Nanobody variants against cytochrome c556

The target was cytochrome c556 from Rhodobacterales.

Target sequence: MRKLTILSAAVILSGGVALAQQDPLEAAVEARQSHMELQGMMVGVLGGMARGNMEYDAETAQAAADNLAALASMSHRFYWPEGTAAGEIEDSRALPAIWENPEEFQAHVDQLDEAAAGLVQVAGDGLEAMQAGLGPVGQACGSCHEDFRQSDN

Starting nanobody (VHH), numbered sequentially along the chain: QVQLQESGGGLVQAGGSLRLSCTASGRYFFFRAMGWFRQAPGKDREFVAAIDLFTGKTDNAGSVKGRFTISRDNAKNTVYLQMNSLKPEDTAVYYCAAGWGPGTSRESDYRYWGQGTQVTVSS

A model of the two together, with the target as the first chain:
Amino acid sequence: MRKLTILSAAVILSGGVALAQQDPLEAAVEARQSHMELQGMMVGVLGGMARGNMEYDAETAQAAADNLAALASMSHRFYWPEGTAAGEIEDSRALPAIWENPEEFQAHVDQLDEAAAGLVQVAGDGLEAMQAGLGPVGQACGSCHEDFRQSDN
Amino acid sequence: QVQLQESGGGLVQAGGSLRLSCTASGRYFFFRAMGWFRQAPGKDREFVAAIDLFTGKTDNAGSVKGRFTISRDNAKNTVYLQMNSLKPEDTAVYYCAAGWGPGTSRESDYRYWGQGTQVTVSS
Repeated sequence: MRKLTILSAAVILSGGVALAQQDPLEAAVEARQSHMELQGMMVGVLGGMARGNMEYDAETAQAAADNLAALASMSHRFYWPEGTAAGEIEDSRALPAIWENPEEFQAHVDQLDEAAAGLVQVAGDGLEAMQAGLGPVGQACGSCHEDFRQSDN
Repeated sequence: QVQLQESGGGLVQAGGSLRLSCTASGRYFFFRAMGWFRQAPGKDREFVAAIDLFTGKTDNAGSVKGRFTISRDNAKNTVYLQMNSLKPEDTAVYYCAAGWGPGTSRESDYRYWGQGTQVTVSS
């Protein structure tokens, strides 16, 4: 019963829009989770090289850093509508603190943007340079999740 | 979500050996540092050993140097603590910890912690 009937009523009134269309609040949750998945993929490529799970390649490292920076620079304005916290949308892990402390949440978004921009400058310069650039990226991701994401426990 | 799962604790006689394991889960995170801390009853938690997952460099507390060896298997997101020549004073809850910077002996440098595994060394 977690489905949001409010938006379903609006879709019915629109007539031709009532296909198997997703609830807009659920769509926003899926969109931000997909965004995080793409960022995670880029970090995974870089981390794999950093940990020796795959061979360092400057061109590959630079491409992953460039993609992460592009993703990190995107506006979050469409991702966080009210009513999408954990407990309000079944698959959401977002804590209410995001809406209670929006400036602090934005500061974490900015932190990742800044870390990714720094990584772009060094990712293709060798394994050690790329390794050093990854620390701030990990810190940005982890601190945001600790403050604003519901834990599994 | 990052989770750390310890295993391998138990009861062992003095002079014996145990091997602890810690597996990290969470496909979007890569730690640079993982380590082990321990807390005996009534005492503060203390550093045991750490490894830099990028370089393989290790660091051990003086009290366990030569007896404990930390190692890694990055493909399995797992670190191990081989504990040899165990003494009754090694009795403690052992915690796995992980962080984003190079490994250090300071607790504050580790953002994620496991639930702990009990090691008991009988005399």

All structures and outcomes here were computed, with effects judged at the predicted interface, and none was measured.

Variant 1. The starting design served as the template for two mutations, phenylalanine 30 to serine in CDR1 and arginine 111 to serine in CDR3. Phe30 had packed against the target's Val43, Gly47 and Leu134, while Arg111 had rested on its Ser143 and formed a salt bridge with its Glu146. In silico, the pair left affinity about the same, and the template was kept. Both serines only grazed the target. The binder also lost the hydrogen bond from Tyr28 to target Glu37 and the packing of Phe29 against target Cys141 and His145. The contacts did not explain why these losses cost so little.

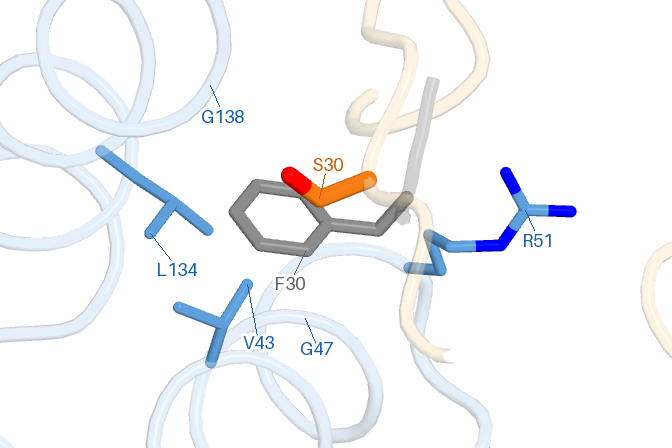
Phenylalanine 30 to serine near target Val43, Gly47 and Leu134, with the old side chain in gray, the new one in orange and target residues in blue. Dashes in these pictures mark polar contacts in a single prediction; a bond that most other predictions lack is treated as absent in the text.

Variant 2. Two CDR1 positions changed, phenylalanine 29 to glutamine and phenylalanine 31 to glutamate. Phe29 had lain against the target's Cys141 and His145, and Phe31 had only brushed its Arg51. Checked in silico, the pair looked like an upgrade and became the template. Glu31 formed a salt bridge and a backbone hydrogen bond with Arg51, while Gln29 made only light contact. The binder's Tyr28 gained packing on target Met41 and Gly44, and its Phe30 traded target Gly47 for Gly138, although framework residues Gln1 and Asn74 each gave up some contact. Placing an acid beside the positive Arg51 was a plausible source of the gain, but the two mutations were not separated.

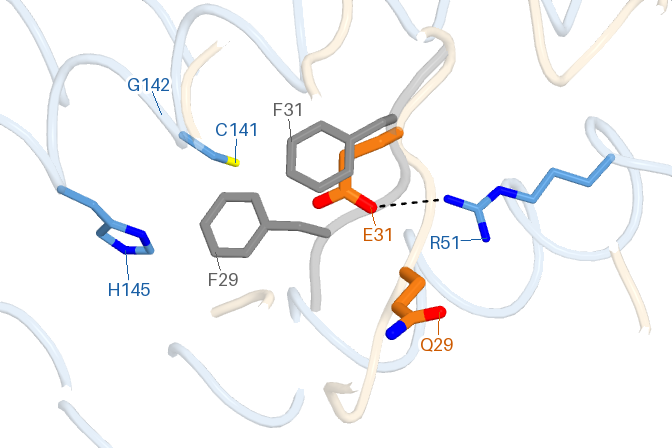
Phenylalanine 29 to glutamine and phenylalanine 31 to glutamate, with target Arg51, Cys141 and His145.

Variant 3. Logged tyrosine 28 to valine in CDR1 and leucine 53 to valine in CDR2. Tyr28 had hydrogen-bonded to the target's Glu37 and covered its Gly40, Met41 and Gly44, whereas Leu53 had hardly reached its Arg51. Predicted affinity worsened sharply, and the template stood. No reliable binding pose emerged. Valine has neither the hydroxyl nor the broad ring of tyrosine, which made position 28 the likelier cause, though position 53 could have contributed.

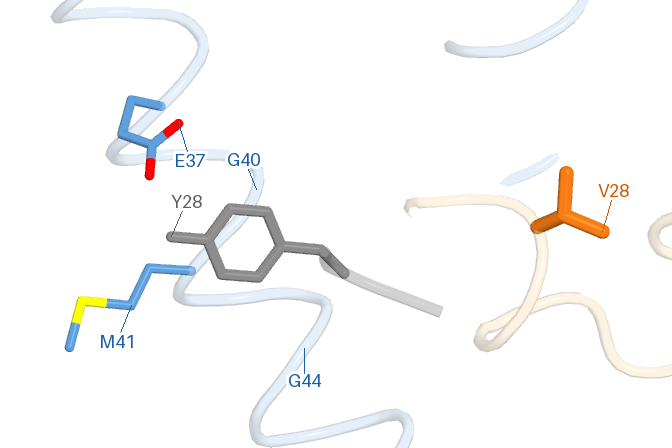
Tyrosine 28 to valine, overlaid on the template's pose beside target Glu37, Gly40, Met41 and Gly44.

Variant 4. The mutations were arginine 27 to lysine in CDR1 and phenylalanine 54 to leucine in CDR2. Arg27 had formed a salt bridge with the target's Glu37, and Phe54 had packed against its Ala50, Arg51, Gln131 and Leu134. Predicted affinity fell far below the template's, and the variant was dropped. The complex could not be modelled with confidence. Lysine kept the charge but lacked arginine's forked hydrogen-bonding group, and leucine stayed hydrophobic but lacked a flat face. Either difference might have mattered.

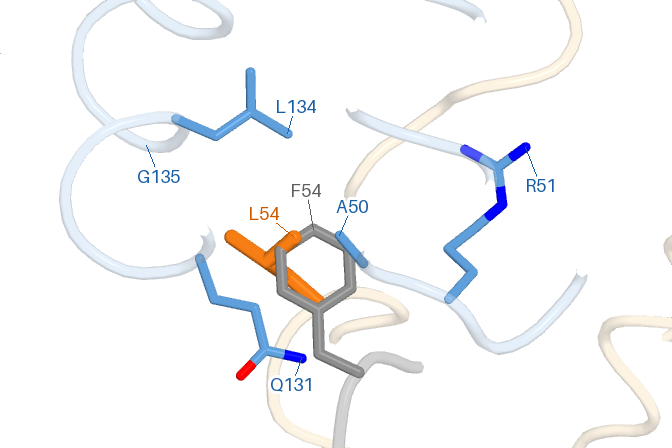
Phenylalanine 54 to leucine, with target Ala50, Arg51, Gln131 and Leu134.

Variant 5. The only mutation was phenylalanine 30 to arginine, replacing a ring that had sat on the target's Val43 and Gly138. In silico, this lowered affinity greatly, so the template was unchanged. The binder found no convincing placement. A long, charged side chain probably suited this largely nonpolar patch poorly, and the target's nearby Arg51 may have repelled it.

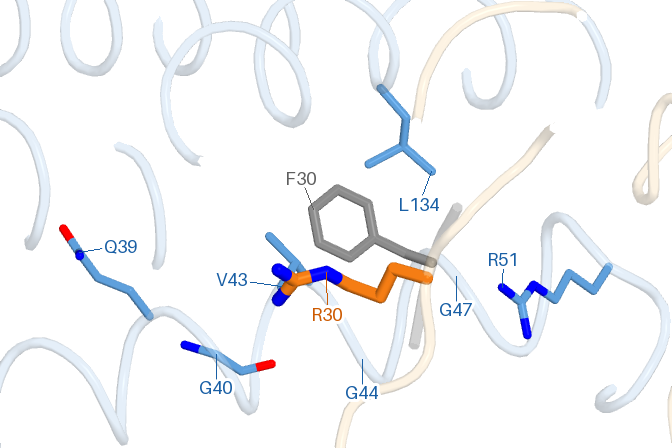
Phenylalanine 30 to arginine, overlaid on the template's pose near target Val43, Gly47, Arg51 and Leu134.

Variant 6. This combined phenylalanine 30 to tyrosine with phenylalanine 54 to arginine. The first ring had touched the target's Val43 and Gly138, and the second its Ala50, Arg51, Gln131 and Leu134. Checked in silico, the pair looked like a major downgrade and was discarded. The pose was too uncertain to assign contacts. Arg54 would have put a positive charge against Arg51, and the hydroxyl of Tyr30 may have lacked room or a partner, but their effects could not be told apart.

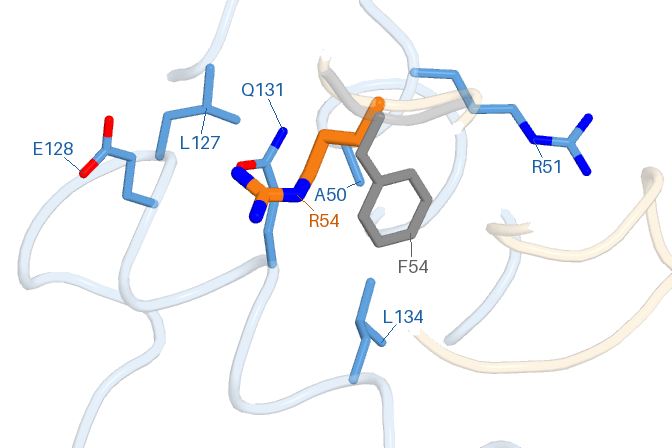
Phenylalanine 54 to arginine, overlaid on the template's pose near target Ala50, Arg51, Gln131 and Leu134.

Variant 7. Logged tyrosine 28 to leucine on its own. The tyrosine had hydrogen-bonded to the target's Glu37 and lain along its helix at Gly40, Met41 and Gly44. Expected affinity worsened greatly, and the template stayed. No dependable pose was found, suggesting that hydrophobic bulk was not enough here. Glycines leave a helix surface exposed, and a flat ring probably covered it better than a branched chain while also delivering a hydroxyl to Glu37.

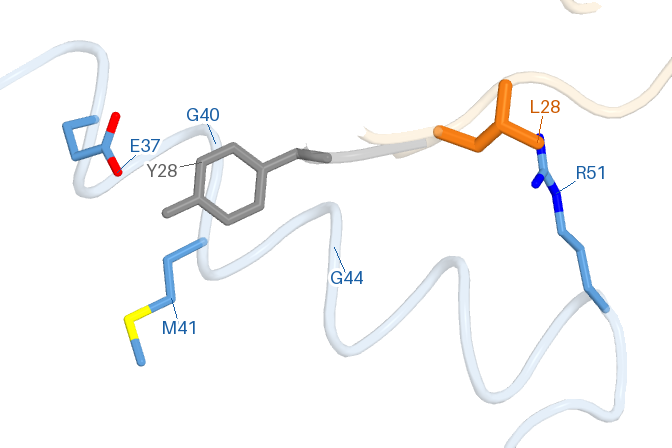
Tyrosine 28 to leucine, overlaid on the template's pose beside target Glu37, Gly40, Met41 and Gly44.

Variant 8. The mutations were tyrosine 28 to glutamine and phenylalanine 30 to aspartate. Tyr28 had engaged the target's Glu37, Gly40, Met41 and Gly44, and Phe30 its Val43 and Gly138. Computed affinity was much diminished versus the template, and neither change was kept. The binder's position on the target was unresolved. Glutamine could offer a hydrogen bond but no ring, and aspartate would have brought a charge to a nonpolar surface, so both may have hurt.

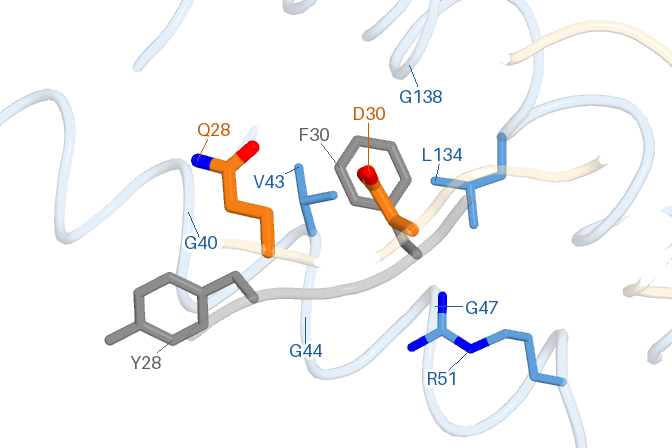
Phenylalanine 30 to aspartate and tyrosine 28 to glutamine, with target Gly40, Val43, Gly44 and Gly138.

Variant 9. This paired glutamate 31 to phenylalanine, a reversion, with leucine 53 to glutamine. Glu31 had held the target's Arg51 through a salt bridge and a backbone hydrogen bond, and Leu53 had skimmed the same residue. In silico, the pair lowered affinity, and the template was retained. Phe31 made no lasting contact and Gln53 only grazed Arg51, although the binder's Gln29 gained a backbone hydrogen bond to it. Tyr28 left target Glu37 and Met41 for Cys141 and His145. Losing the salt bridge may have let CDR1 slip.

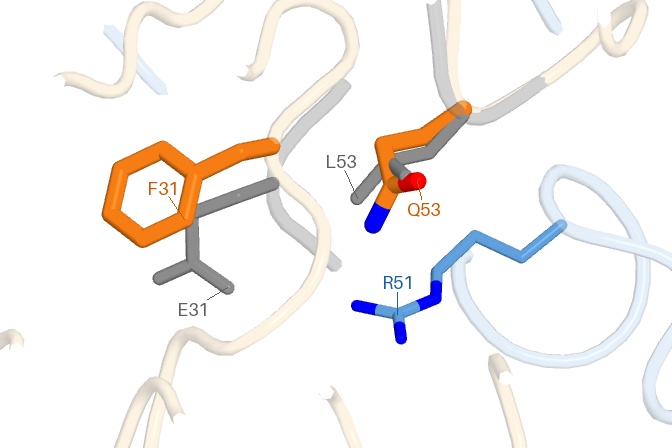
Glutamate 31 to phenylalanine and leucine 53 to glutamine, with target Arg51.

Variant 10. The mutations were phenylalanine 54 to aspartate and, in CDR3, tryptophan 100 to asparagine. Phe54 had covered the target's Ala50, Arg51, Gln131 and Leu134, and Trp100 its Gly138 and Gly142. Checked in silico, this looked like a severe downgrade and was set aside. No trustworthy complex was obtained. Small polar residues probably could not replace the surface buried by the rings, even with an acid available for Arg51, though each position's share was unknown.

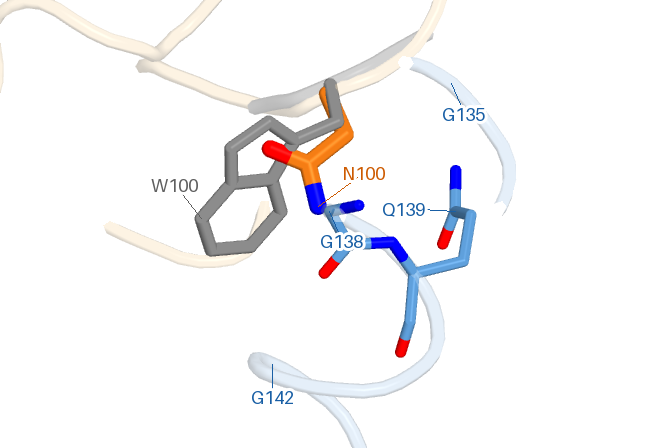
Tryptophan 100 to asparagine, overlaid on the template's pose near target Gly135, Gly138, Gln139 and Gly142.

Variant 11. Logged tyrosine 28 to arginine alone, replacing the residue that had hydrogen-bonded to the target's Glu37 and packed on its Gly40, Met41 and Gly44. Modelled affinity worsened by a wide margin, and the template stood. Arg28 formed a salt bridge with Glu37 and still touched Gly40, and the binder's Phe54 gained a backbone hydrogen bond to target Gln131. However, the packing on Met41 and Gly44 was gone. Charge pairing apparently could not make up for the ring, perhaps because the binder's Arg27 already paired with Glu37 in the template.

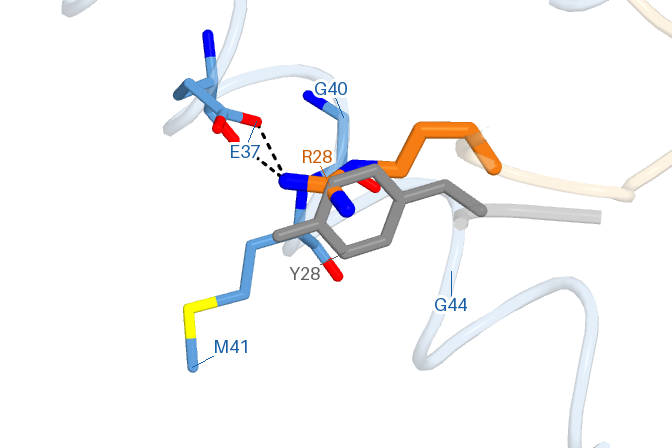
Tyrosine 28 to arginine, with target Glu37, Gly40, Met41 and Gly44.

Variant 12. Both mutations lay in CDR1, phenylalanine 30 to leucine and arginine 32 to phenylalanine. Phe30 had packed on the target's Val43 and Gly138, while Arg32 had made only glancing contact with its Gln131 and Ala132. Predicted affinity was far below the template's, and the variant was dropped. Its pose could not be established. The earlier contacts did not account for so large a loss, although a changed loop shape was one possibility.

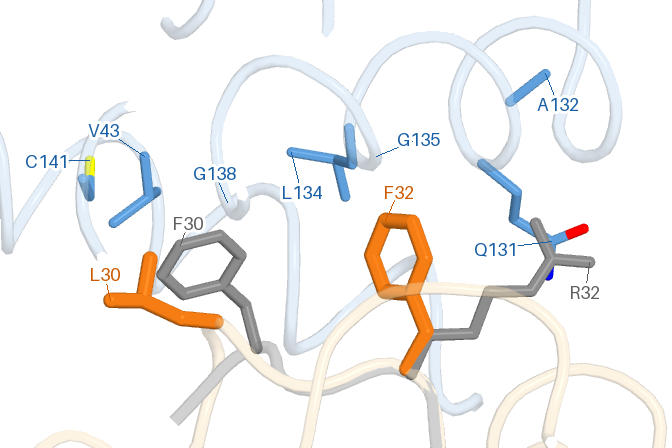
Phenylalanine 30 to leucine and arginine 32 to phenylalanine, overlaid on the template's pose near target Val43, Gln131, Ala132 and Gly138.

Variant 13. This combined glutamine 29 to threonine with glutamate 31 to phenylalanine. Gln29 had lightly touched the target's Gly47 and Arg51, and Glu31 had been salt-bridged and hydrogen-bonded to Arg51. In silico, the pair lowered affinity steeply, leaving the template in place. Thr29 made a backbone hydrogen bond to Arg51 and the binder's Phe30 regained target Gly47, but Phe31 scarcely reached Arg51. As in variant 9, Tyr28 lost target Glu37 and Met41. The shared pattern suggested that Glu31 helped position the loop, although it was never changed alone.

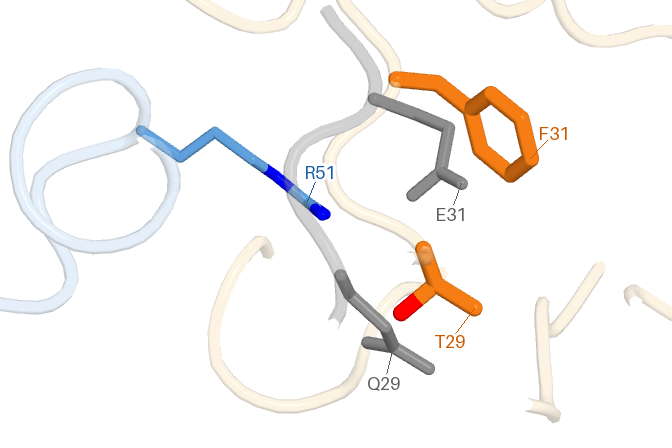
Glutamate 31 to phenylalanine and glutamine 29 to threonine, with target Arg51.

Variant 14. The mutations were phenylalanine 30 to threonine and arginine 111 to lysine. Phe30 had rested on the target's Val43 and Gly138. In this template, Arg111 had packed on target Glu146 and hydrogen-bonded to the backbone of Gly142. Checked in silico, the pair looked like a downgrade and was not kept. Thr30 held only Val43, and Lys111 just brushed Glu146. Both positions lost contact, but variant 1 had tolerated similar losses, so these alone did not explain the decline.

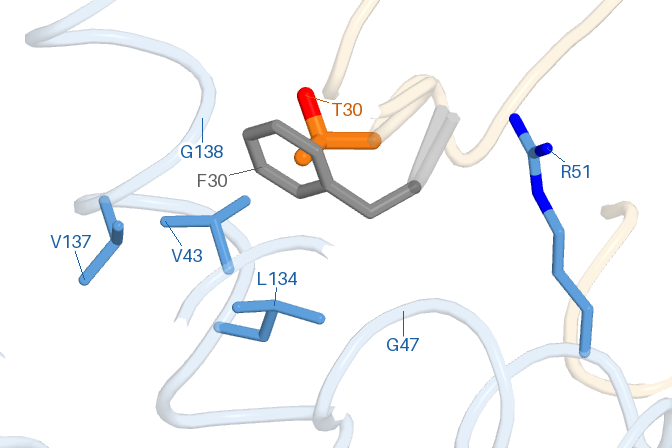
Phenylalanine 30 to threonine, with target Val43, Leu134 and Gly138.

Variant 15. Logged arginine 111 to serine by itself, removing the side chain that had hydrogen-bonded to the backbone of the target's Gly142 and leaned on its Glu146. Predicted affinity improved, and this variant became the template. Ser111 had no persistent contact with the target, so no new interaction explained the gain. Holding a long, flexible arginine at the interface may have cost more than its contacts returned.

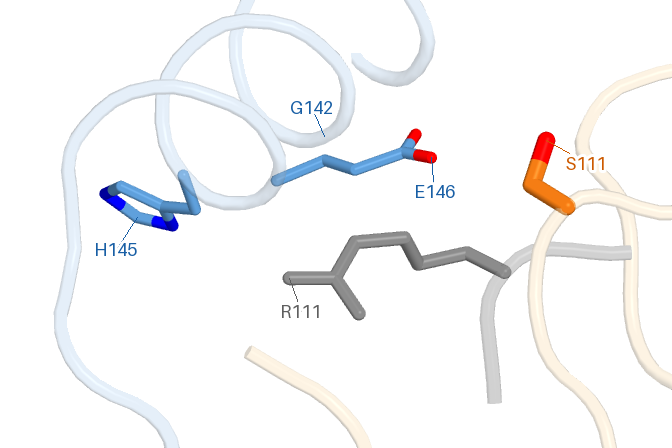
Arginine 111 to serine, with target Gly142, His145 and Glu146.

Variant 16. The mutations were phenylalanine 30 to serine and alanine 33 to isoleucine, both in CDR1. In the updated template, Phe30 had packed on the target's Val43, Leu134, Val137 and Gly138, while Ala33 had made no stable contact. Computed affinity improved over the template, and both mutations were carried forward. Ser30 kept only Val43, and Ile33 stayed off the target. The binder's Leu53 now packed on target Arg51, Phe54 gained target Leu134, and Asn74 formed a backbone hydrogen bond with target Asn53, while Tyr28 lost target Gly44. The smaller serine may have let CDR2 settle closer, or the isoleucine may have supported the loops from within; neither was tested alone.

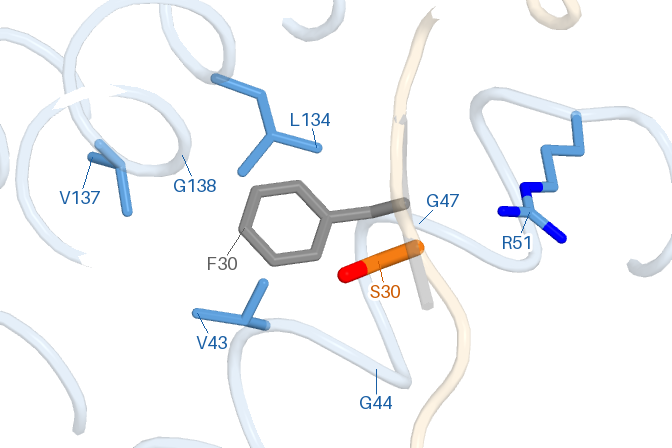
Phenylalanine 30 to serine, with target Val43, Leu134, Val137 and Gly138.

Variant 16 was the best design overall, with a confidently modelled interface and much better predicted affinity than the starting nanobody. It carried Gln29, Ser30, Glu31, Ile33 and Ser111.

Final sequence: QVQLQESGGGLVQAGGSLRLSCTASGRYQSERIMGWFRQAPGKDREFVAAIDLFTGKTDNAGSVKGRFTISRDNAKNTVYLQMNSLKPEDTAVYYCAAGWGPGTSRESDYSYWGQGTQVTVSS

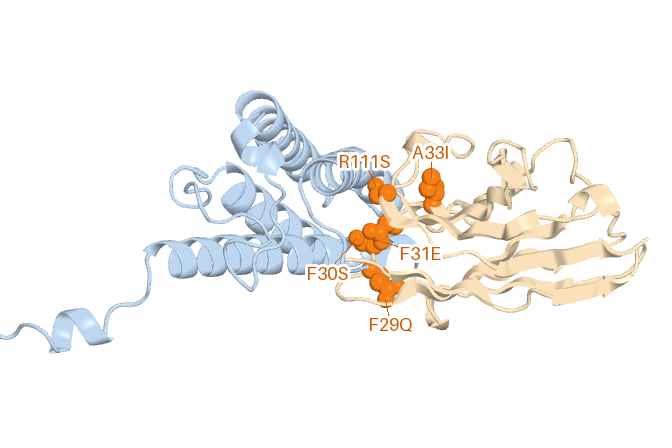
The final complex, with the target in pale blue, the binder in pale orange and side chains that differ from the start as orange spheres.

The predictions favored a binder that laid aromatic rings on the target's glycine-rich helices and paired with the charges beside them. The clearest preference was for tyrosine at binder position 28, packed on target Gly40 and Met41 and hydrogen-bonded to Glu37. Leucine and arginine each fared far worse there. Arg27 supplied a salt bridge to the same glutamate. The target's Arg51 was the other focus, paired with the binder's acidic Glu31 and flanked by its Leu53, Phe54 and framework Asn74.

The predictions also favored keeping Phe54 against target Ala50, Gln131 and Leu134, and Trp100 across target Leu134, Gly135, Gly138 and Gln139. The evidence for these rings, as for Arg27 and Glu31, came only from paired mutations. At the edge of the final interface, the binder's Pro102 packed on target Gln139, and its Gln1 and Tyr112 hydrogen-bonded to target Arg149.

Small side chains were favored elsewhere: serine outperformed arginine at position 111, and serine at position 30 suited the final design alongside Ile33. The changes to avoid, on these predictions, were replacing Tyr28, putting a charge at position 30 (shown in isolation only for arginine), removing the acid at position 31, and trading the rings at 54 and 100 for smaller or charged side chains.